# Nanobody mutations against the bacterial ribonuclease P protein component

Target sequence: MLPKLHRLHQDQEIKSLTRAGQTFFLPQFIFKYQKNQEKISKFAFVVSTKVDKRAVARNLLKRRMRAVVKDLLPNLATGFSVLIIAKKQALELDFQAITKQFIFAFTKSKLYVNRPK

Starting nanobody, numbered sequentially along the chain: QVQLQESGGGLVQPGGSLRLSCAASGYTDEFFSDNWVRQAPGEGREWVSGIILILDTTYYADSVKGRFTIARDNVKNTLYLLMDSLKSDDTAVYYCARRNILSNGGGDYDYWGQGTQVTVSS

Modelled complex:
């Protein structure tokens, strides 16, 4: 479960992110991100009805995306707000495949921090 | 392409109400934000209200919160602004404006309507 402190939910932050943030594209996901004024990174996840009309399927995918970000959190830069939008092709991915795609996107966006174990 | 056309402006007394419409033609994308922006004489543009389609969420400037309501009819591809309790300082040209939220960085809106005049005077 992604900790509450890392959940992006404030309307002003989301509005700012959608207005001013940078975008990175994958075949299965879209990442919208920007620096925030806090010391922690925050994440929001979107799966629209165009991905799947069934709410159960959309919520399952959101849950997987949240779980992947939770696992990656120690390796992510701090002080960013990130909106991750699933595309239809994301339905075909298991947990490991989503993790691989998220690491790639975070690395290319300079949000992934390689830390020794 | 996208074309936007406002209607519903007019002259109204303080405390009155108006409903603005913005008919959109051309393609619609869930990544659009649809917005009302106003410009009073001799002043800059002021964002009033917006909706982000993929989030299905509405946003308001503090100056209009509680008095104005934004709504969208997805079937008619039409944006509305219901304005209640109008004040003289609401007098402005009101524009609908559309932006793709996937664009990098801040910038101007991608599409603008021609504007509709709202005048609040006794």
């Amino acid at each position: 479960m992604l900790p509450k402190l890392h959940r992006l939910h404030q309307d002003q932050e989301i509005k700012s992110l959608t207005r001013a943030g940078q975008t990175f594209f994958l075949p299965q996901f879209i990442f919208k991100y920007q620096k925030n004024q806090e010391k922690i990174s925050k994440f929001a996840f979107v799966v629209s009805t165009k991905v799947d009309k069934r709410a159960v399927a959309r919520n399952l995918l959101k849950r997987r995306m949240r779980a992947v970000v939770k696992d990656l959190l120690p390796n992510l830069a701090t002080g960013f707000s990130v909106l991750i939008i699933a595309k239809k092709q994301a339905l075909e991915l298991d947990f490991q495949a989503i993790t691989k795609q998220f690491i790639f996107a975070f690395t290319k966006s300079k949000l992934y921090v390689n830390r020794p174990k | 392409q996208v074309q936007l056309q406002e209607s519903g402006g007019g002259l109204v007394q303080p405390g009155g109400s108006l409903r603005l419409s913005c008919a959109a033609s051309g393609y619609t994308d869930e990544f659009f934000s649809d917005n009302w922006v106003r410009q009073a004489p001799g002043e800059g543009r002021e964002w009033v209200s917006g909706i982000i389609l993929i989030l299905d969420t509405t946003y308001y400037a503090d100056s209009v919160k509680g008095r104005f309501t934004i709504a969208r009819d997805n079937v008619k591809n039409t944006l509305y602004l219901l304005m209640d309790s109008l004040k003289s300082d609401d007098t402005a040209v009101y524009y609908c404006a559309r932006r793709n939220i996937l664009s990098n960085g801040g910038g101007d809106y991608d599409y603008w309507g021609q504007g509709t005049q709202v005048t609040v005077s006794s």

All structures and binding outcomes here were computed, and none was tested experimentally.

## 1. R99I+S103V

For binding to the target, R99I+S103V was predicted to be inconsequential, and the starting design was kept. In the binder's CDR3, Arg99 had hydrogen-bonded to the backbone of target Thr18 and Arg19, close to the latter's positive charge. Ile99 kept only the packing on Arg19, so lost bonds and relieved repulsion may have cancelled out. Binder Val103 preserved serine's backbone hydrogen bond to target Lys32.

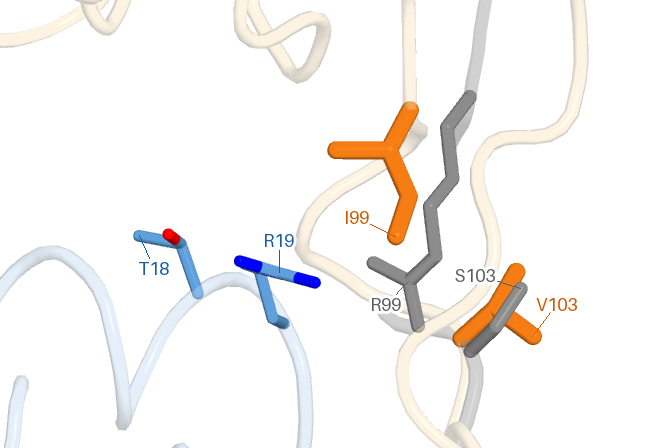
R99I+S103V near target Thr18 and Arg19, with old side chains in gray, new ones in orange and target residues in blue. Here and below, any dashes link polar atoms that lie close in one sampled model; the text follows the consensus of the predictions, so the two can differ.

## 2. E30D+N104D

According to the prediction, the E30D+N104D variant bound far worse than the starting design. Glu30 in CDR1 had hydrogen-bonded to target Ser48 and rested against Lys50, while Asn104 in CDR3 had touched target Gln22 and bonded to the Thr23 backbone. The candidate could not be placed reliably. Aspartate lacks asparagine's hydrogen-bond donor, which may have mattered at position 104.

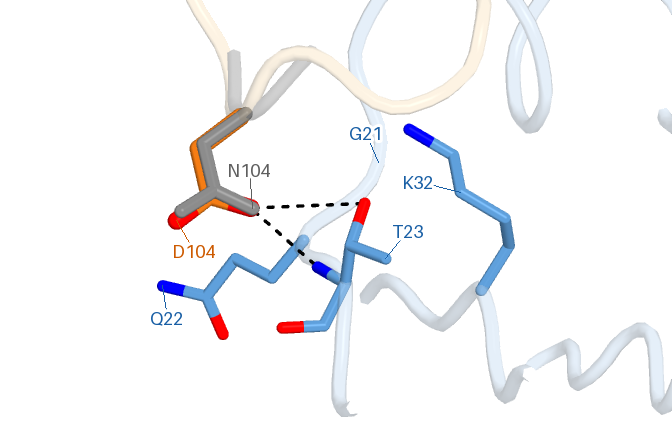
N104D beside target Gly21, Gln22, Thr23 and Lys32.

## 3. I101R+G107I

Against the starting design, I101R+G107I likely lost heavily on binding. In CDR3, Ile101 had packed against target Thr18, and the backbones of Ile101 and Gly107 had bonded to target Lys32 and Arg19, respectively. No dependable binding geometry emerged. Either a charge at a packing position or a branched side chain replacing flexible glycine could have disturbed the loop.

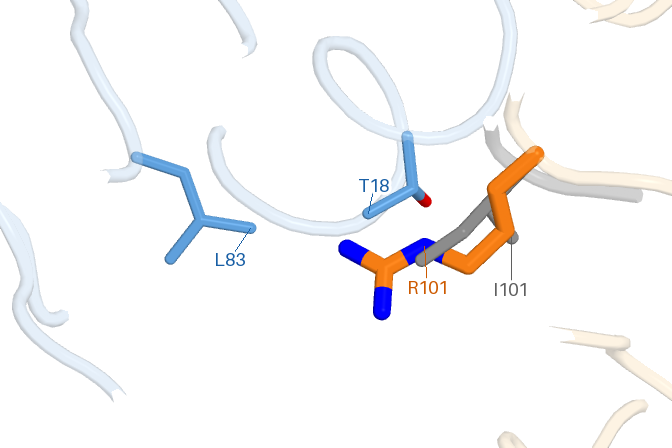
I101R overlaid on the earlier pose, with target Thr18 and Leu83.

## 4. I54F+L55M+G107Y

For modelled binding, I54F+L55M+G107Y was very harmful. Ile54 and Leu55 in CDR2 had both leaned on target Val46, with Ile54 also reaching target Ser48. The new complex was too uncertain to read. Reshaping this aliphatic pair may have spoiled its fit, or tyrosine may have disrupted the backbone bond from binder Gly107 to target Arg19.

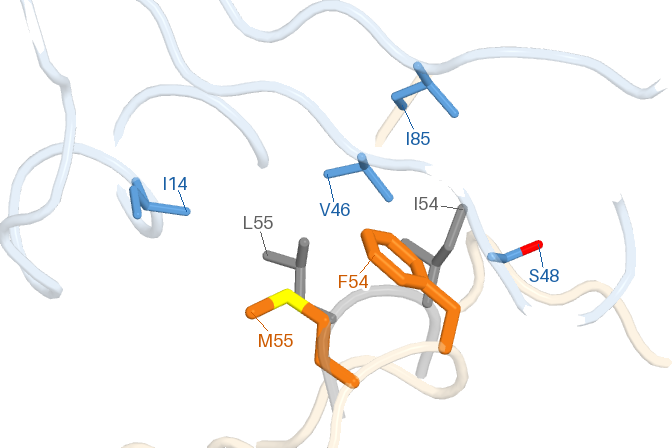
I54F+L55M overlaid on the earlier pose, with target Ile14, Val46, Ser48 and Ile85.

## 5. L55M+Y59K+G106I

The L55M+Y59K+G106I variant was predicted to bind far worse than the starting design. In CDR2, Leu55 had contacted target Val46, and Tyr59 had lain against Asp11 and Lys15 on the target's helix. Gly106 in CDR3 had only grazed target Arg19 and Ala20. With no trustworthy pose, repulsion between binder Lys59 and target Lys15 was just one possible cause.

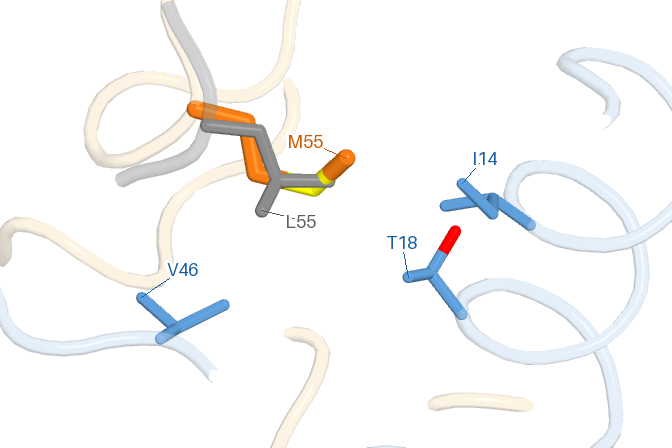
L55M overlaid on the earlier pose, with target Ile14, Thr18 and Val46.

## 6. E30D+L55I+S103T

Compared with the starting design, E30D+L55I+S103T likely lost on binding by a wide margin. Binder Glu30 had engaged target Ser48 and Lys50, binder Leu55 had met target Val46, and the binder's Ser103 backbone had bonded to target Lys32. Although each mutation was conservative, the candidate found no convincing placement, and the contacts did not reveal why.

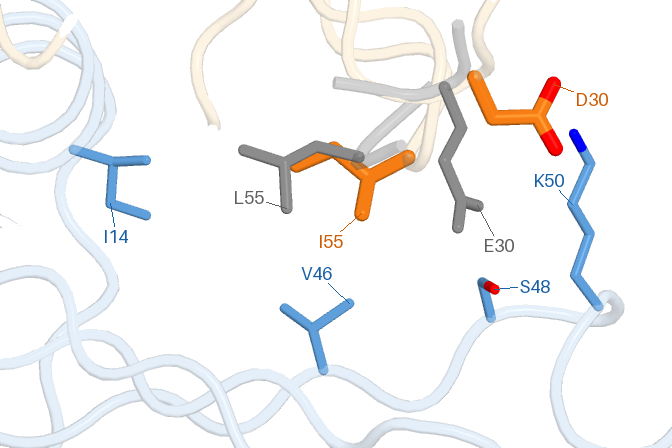
E30D+L55I overlaid on the earlier pose, with target Ile14, Val46, Ser48 and Lys50.

## 7. S103Y+G105Y

S103Y+G105Y was computed to be very harmful to binding. Both CDR3 residues had used their main chains, Ser103 bonding to target Lys32 and Gly105 to the backbone of target Gly21. The new contacts could not be established. A close approach between two backbones plausibly left little room for an aromatic ring at position 105.

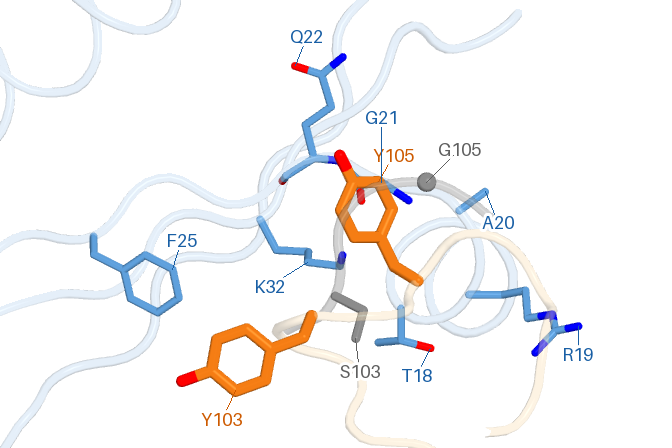
S103Y+G105Y overlaid on the earlier pose, with target residues including Gly21, Gln22, Phe25 and Lys32.

## 8. Y59K+G106L

According to the prediction, the Y59K+G106L variant bound worse than the starting design. It removed the binder's Tyr59 ring from target Asp11 and Lys15 and added bulk at binder Gly106, near target Arg19 and Ala20. Its pose was unresolved. As in candidate 5, these positions changed together, so lost aromatic packing could not be separated from reduced loop flexibility.

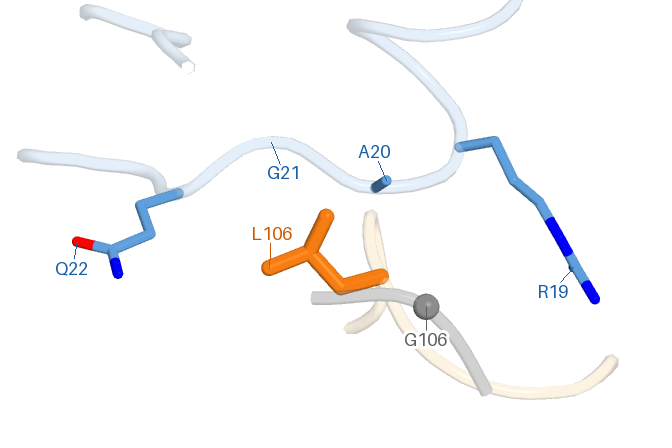
G106L overlaid on the earlier pose, with target Arg19, Ala20, Gly21 and Gln22.

## 9. E30D+N100D+N104D

Against the starting design, E30D+N100D+N104D likely lost badly on binding. It repeated the mutations of candidate 2, beside target Lys50 and Thr23, and added an acid at CDR3 Asn100, which had no consistent target contact. Again no reliable complex formed in the model. Extra negative charge apparently was not enough, even against a target rich in lysine and arginine.

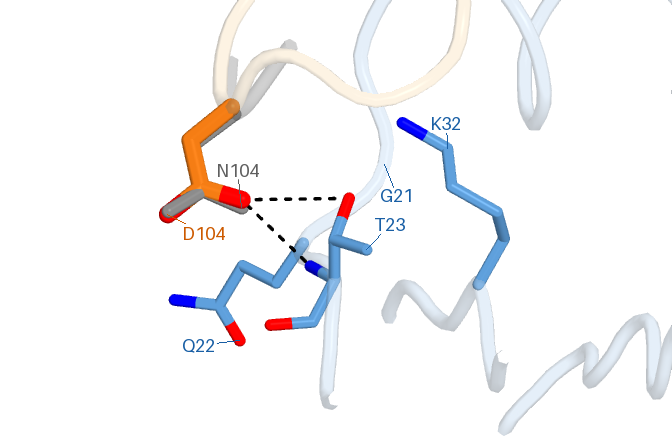
N104D with target Gly21, Gln22, Thr23 and Lys32.

## 10. L102I+S103T

For predicted binding, L102I+S103T was very harmful. Leu102 in CDR3 had nestled against target Phe25 and Ile30 and bonded through its backbone to target Thr23, next to the bond from binder Ser103 to target Lys32. The candidate's position was uncertain. Isoleucine branches closer to the backbone than leucine and may have fitted this hydrophobic patch poorly, though it was not tried alone.

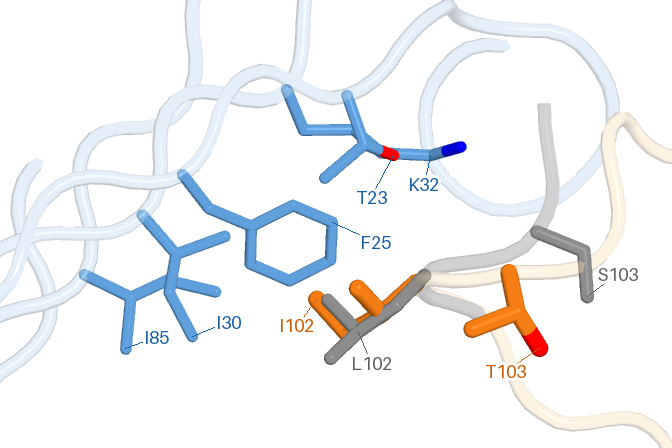
L102I+S103T overlaid on the earlier pose, with target Thr23, Phe25, Ile30, Lys32 and Ile85.

## 11. E30D+R99Y+D108G

The E30D+R99Y+D108G variant was predicted to bind better than the starting design and became the best design so far. Binder Asp30 traded glutamate's hydrogen bond to target Ser48 for a salt bridge with Lys50. Binder Tyr99 hydrogen-bonded to target Lys15 and Thr18 and packed against Thr18 and Arg19, without arginine's like charge. In CDR3, Gly108 gave up aspartate's faint contact with target Arg19.

Elsewhere, binder Ser33 and Asn35 gained hydrogen bonds to target Lys15, the binder's Tyr60 backbone bonded to target Gln12, and binder Ile54 left target Val46. A neutral, polar ring plausibly suited the basic helix, but no single mutation could be credited. The result also suggested that E30D alone had not caused the losses in candidates 2, 6 and 9.

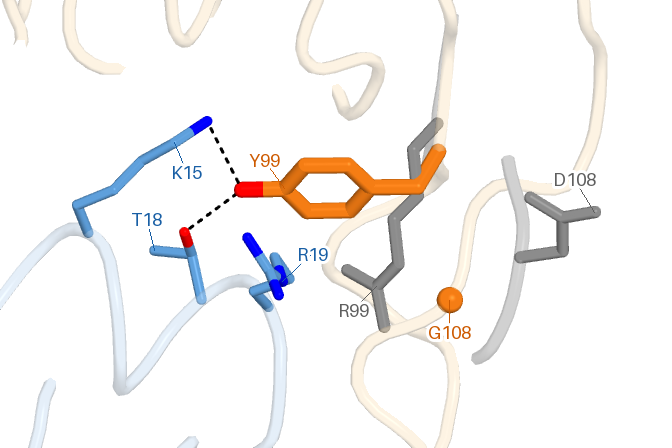
R99Y+D108G beside target Lys15, Thr18 and Arg19.

## 12. Y59E+I101Q+S103E

Against the best design so far, Y59E+I101Q+S103E likely lost heavily on binding. Binder Tyr59 had covered target Asp11 and Lys15, binder Ile101 had met target Thr18, and the binder's Ser103 backbone had bonded to target Thr23 and Lys32. No credible pose was obtained. Replacing two packing residues with flexible polar ones may have loosened the hold on the helix.

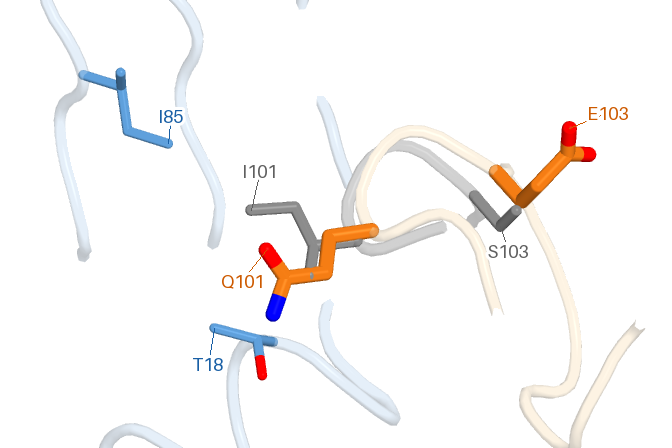
I101Q+S103E overlaid on the earlier pose, with target Thr18 and Ile85.

## 13. G105A+Y109K

For binding to the target, G105A+Y109K was predicted to be very harmful. In CDR3, Gly105 had paired with the backbone of target Gly21, and Tyr109 had hydrogen-bonded to target Arg19. The model gave no clear arrangement afterwards. Even a methyl group may have been too much at position 105, or binder Lys109 may have been repelled by target Arg19.

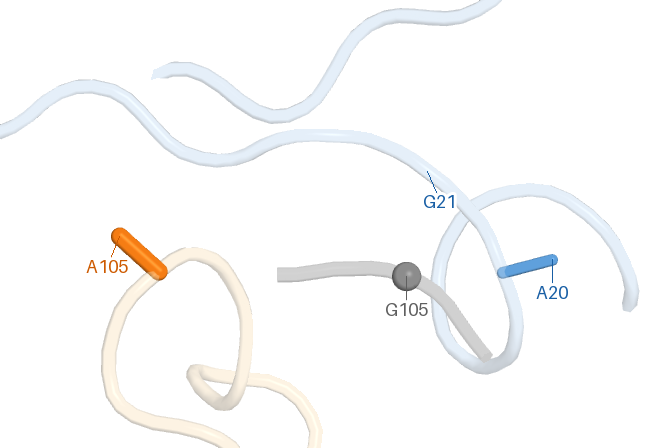
G105A overlaid on the earlier pose, with target Ala20 and Gly21.

## 14. F31H+G105K

In the prediction, the F31H+G105K variant bound worse than the best design so far. Phe31 in CDR1 had packed against target Ile30 and Ile85, whereas His31 only brushed Ile30. Binder Lys105 lost glycine's bond to target Gly21 and found no stable replacement. Backbone bonds from binder Tyr60 to target Gln12 and binder Ser103 to target Lys32 also disappeared. All three replacements of Gly105 had accompanied losses, suggesting a need for glycine, although none was isolated.

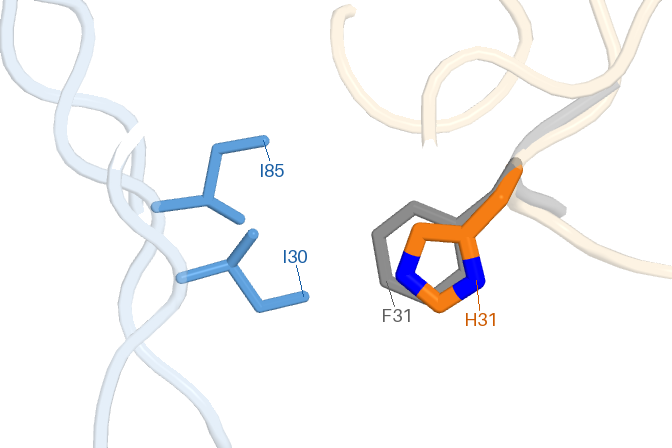
F31H beside target Ile30 and Ile85.

## 15. D30E+I101L+N104L

Compared with the best design so far, D30E+I101L+N104L likely lost on binding by a large margin. Binder Asp30 had formed the salt bridge with target Lys50, while binder Ile101 and Asn104 had engaged target Thr18 and Thr23, respectively. The new interface was too doubtful to interpret. Leucine's side chain cannot replace asparagine's hydrogen bond, but the other two mutations could also have contributed.

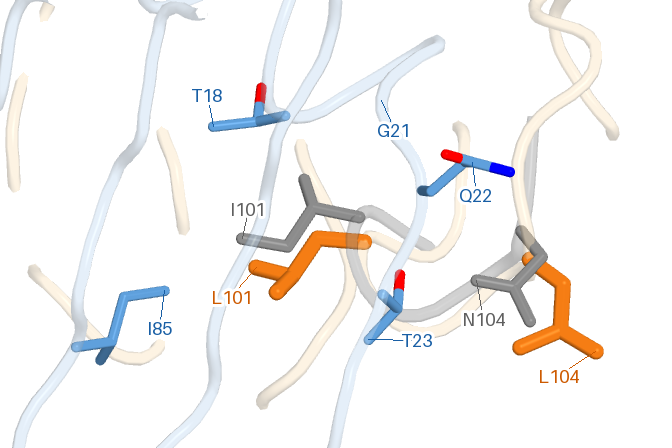
I101L+N104L with target Thr18, Gly21, Gln22, Thr23 and Ile85.

## 16. F31N+S103R

For modelled binding, F31N+S103R was beneficial, and both mutations were carried forward. Binder Arg103 kept serine's backbone bonds to target Thr23 and Lys32, and its long side chain added a hydrogen bond to the backbone of target Arg19. Binder Asn31 merely skimmed target Ile30, giving up phenylalanine's packing.

Binder Leu55 and Asn104 gained contacts with target Ile85 and Gln22, respectively. Meanwhile, binder Ser33 and Asn35 lost their bonds to target Lys15, and binder Ile54 left target Ser48. The new bond and packing may have outweighed these losses, and the ring at position 31 appeared dispensable in this setting.

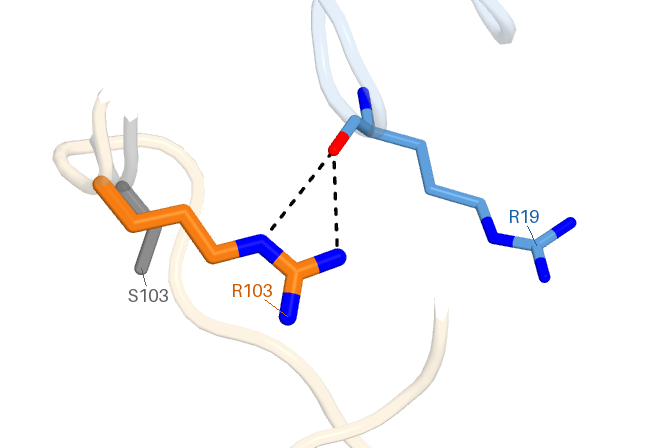
S103R beside target Arg19.

## 17. S33A+L53E

According to the prediction, the S33A+L53E variant bound better than the best design so far, which it replaced. Position 33 in CDR1 had no persistent target contact before or after. In CDR2, Leu53 had also lacked one, whereas Glu53 lightly touched target Ser48 and Lys50, and binder Asp56 came to rest against target Ser48. An acid near Lys50 may have helped settle the loop, but such sparse contacts did not fully explain the gain.

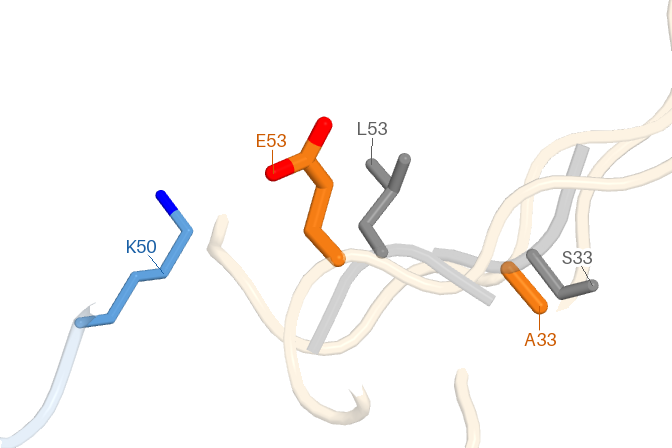
S33A+L53E with target Lys50.

## 18. R103S+G107R

Against the best design so far, R103S+G107R likely lost on binding and was not kept. Binder Ser103 retained the backbone bonds to target Thr23 and Lys32 but shed both arginine's bond to the target's Arg19 backbone and its like charge near that residue. Binder Arg107 lost glycine's backbone bond to Arg19. Losing both links probably outweighed the charge relief and a regained backbone bond from binder Leu102 to target Thr23.

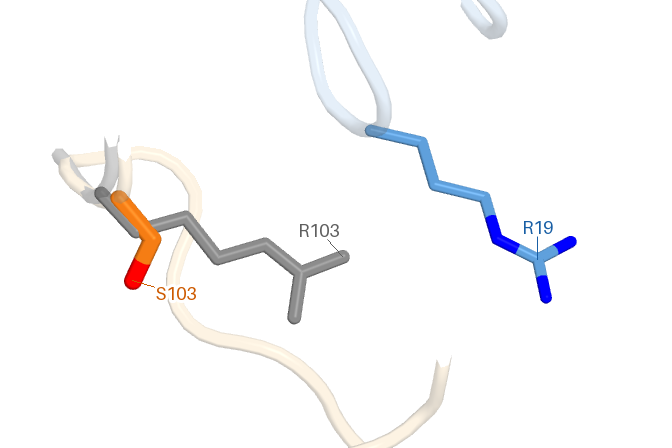
R103S beside target Arg19.

## The final design

Candidate 17 was the best overall, carrying E30D+F31N+S33A+L53E+R99Y+S103R+D108G. It was predicted to bind far better than the starting nanobody, with moderate confidence in the modelled interface.

Final sequence: QVQLQESGGGLVQPGGSLRLSCAASGYTDDNFADNWVRQAPGEGREWVSGIIEILDTTYYADSVKGRFTIARDNVKNTLYLLMDSLKSDDTAVYYCARYNILRNGGGGYDYWGQGTQVTVSS

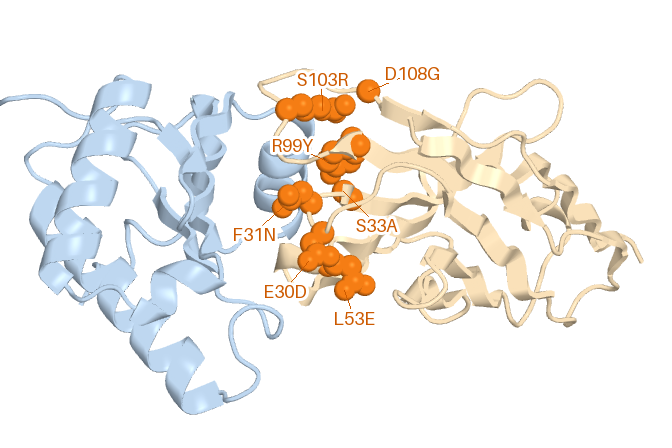
The final complex, with the target in pale blue, the binder in pale orange and side chains that differ from the start as orange spheres.

## What this target wants from a binder

Along the target's helix from Asp11 to Arg19, the predictions favored uncharged aromatic and aliphatic packing, supplied by binder Trp47, Ile52, Tyr59, Tyr99, Ile101 and Tyr109. The target's hydrophobic strand residues Ile30, Val46, Leu83 and Ile85 were met by aliphatic binder Ile54, Leu55 and Leu102. Near the target's Ser48 to Lys50 loop, acids were favored: binder Asp30 formed a salt bridge, Asp56 hydrogen-bonded to target Thr49, and Glu53 sat nearby.

The predictions also favored preserving CDR3's hydrogen bonds to target Arg19, Gly21, Thr23 and Lys32, with arginine at binder position 103, asparagine at 104 and glycines at 105 to 107. They disfavored candidates that replaced those glycines or Asn104, put a charge at 59 or 109, or altered the aliphatic residues at 54, 55, 101 or 102, even conservatively. Because every candidate combined mutations, these preferences for individual positions remained inferences.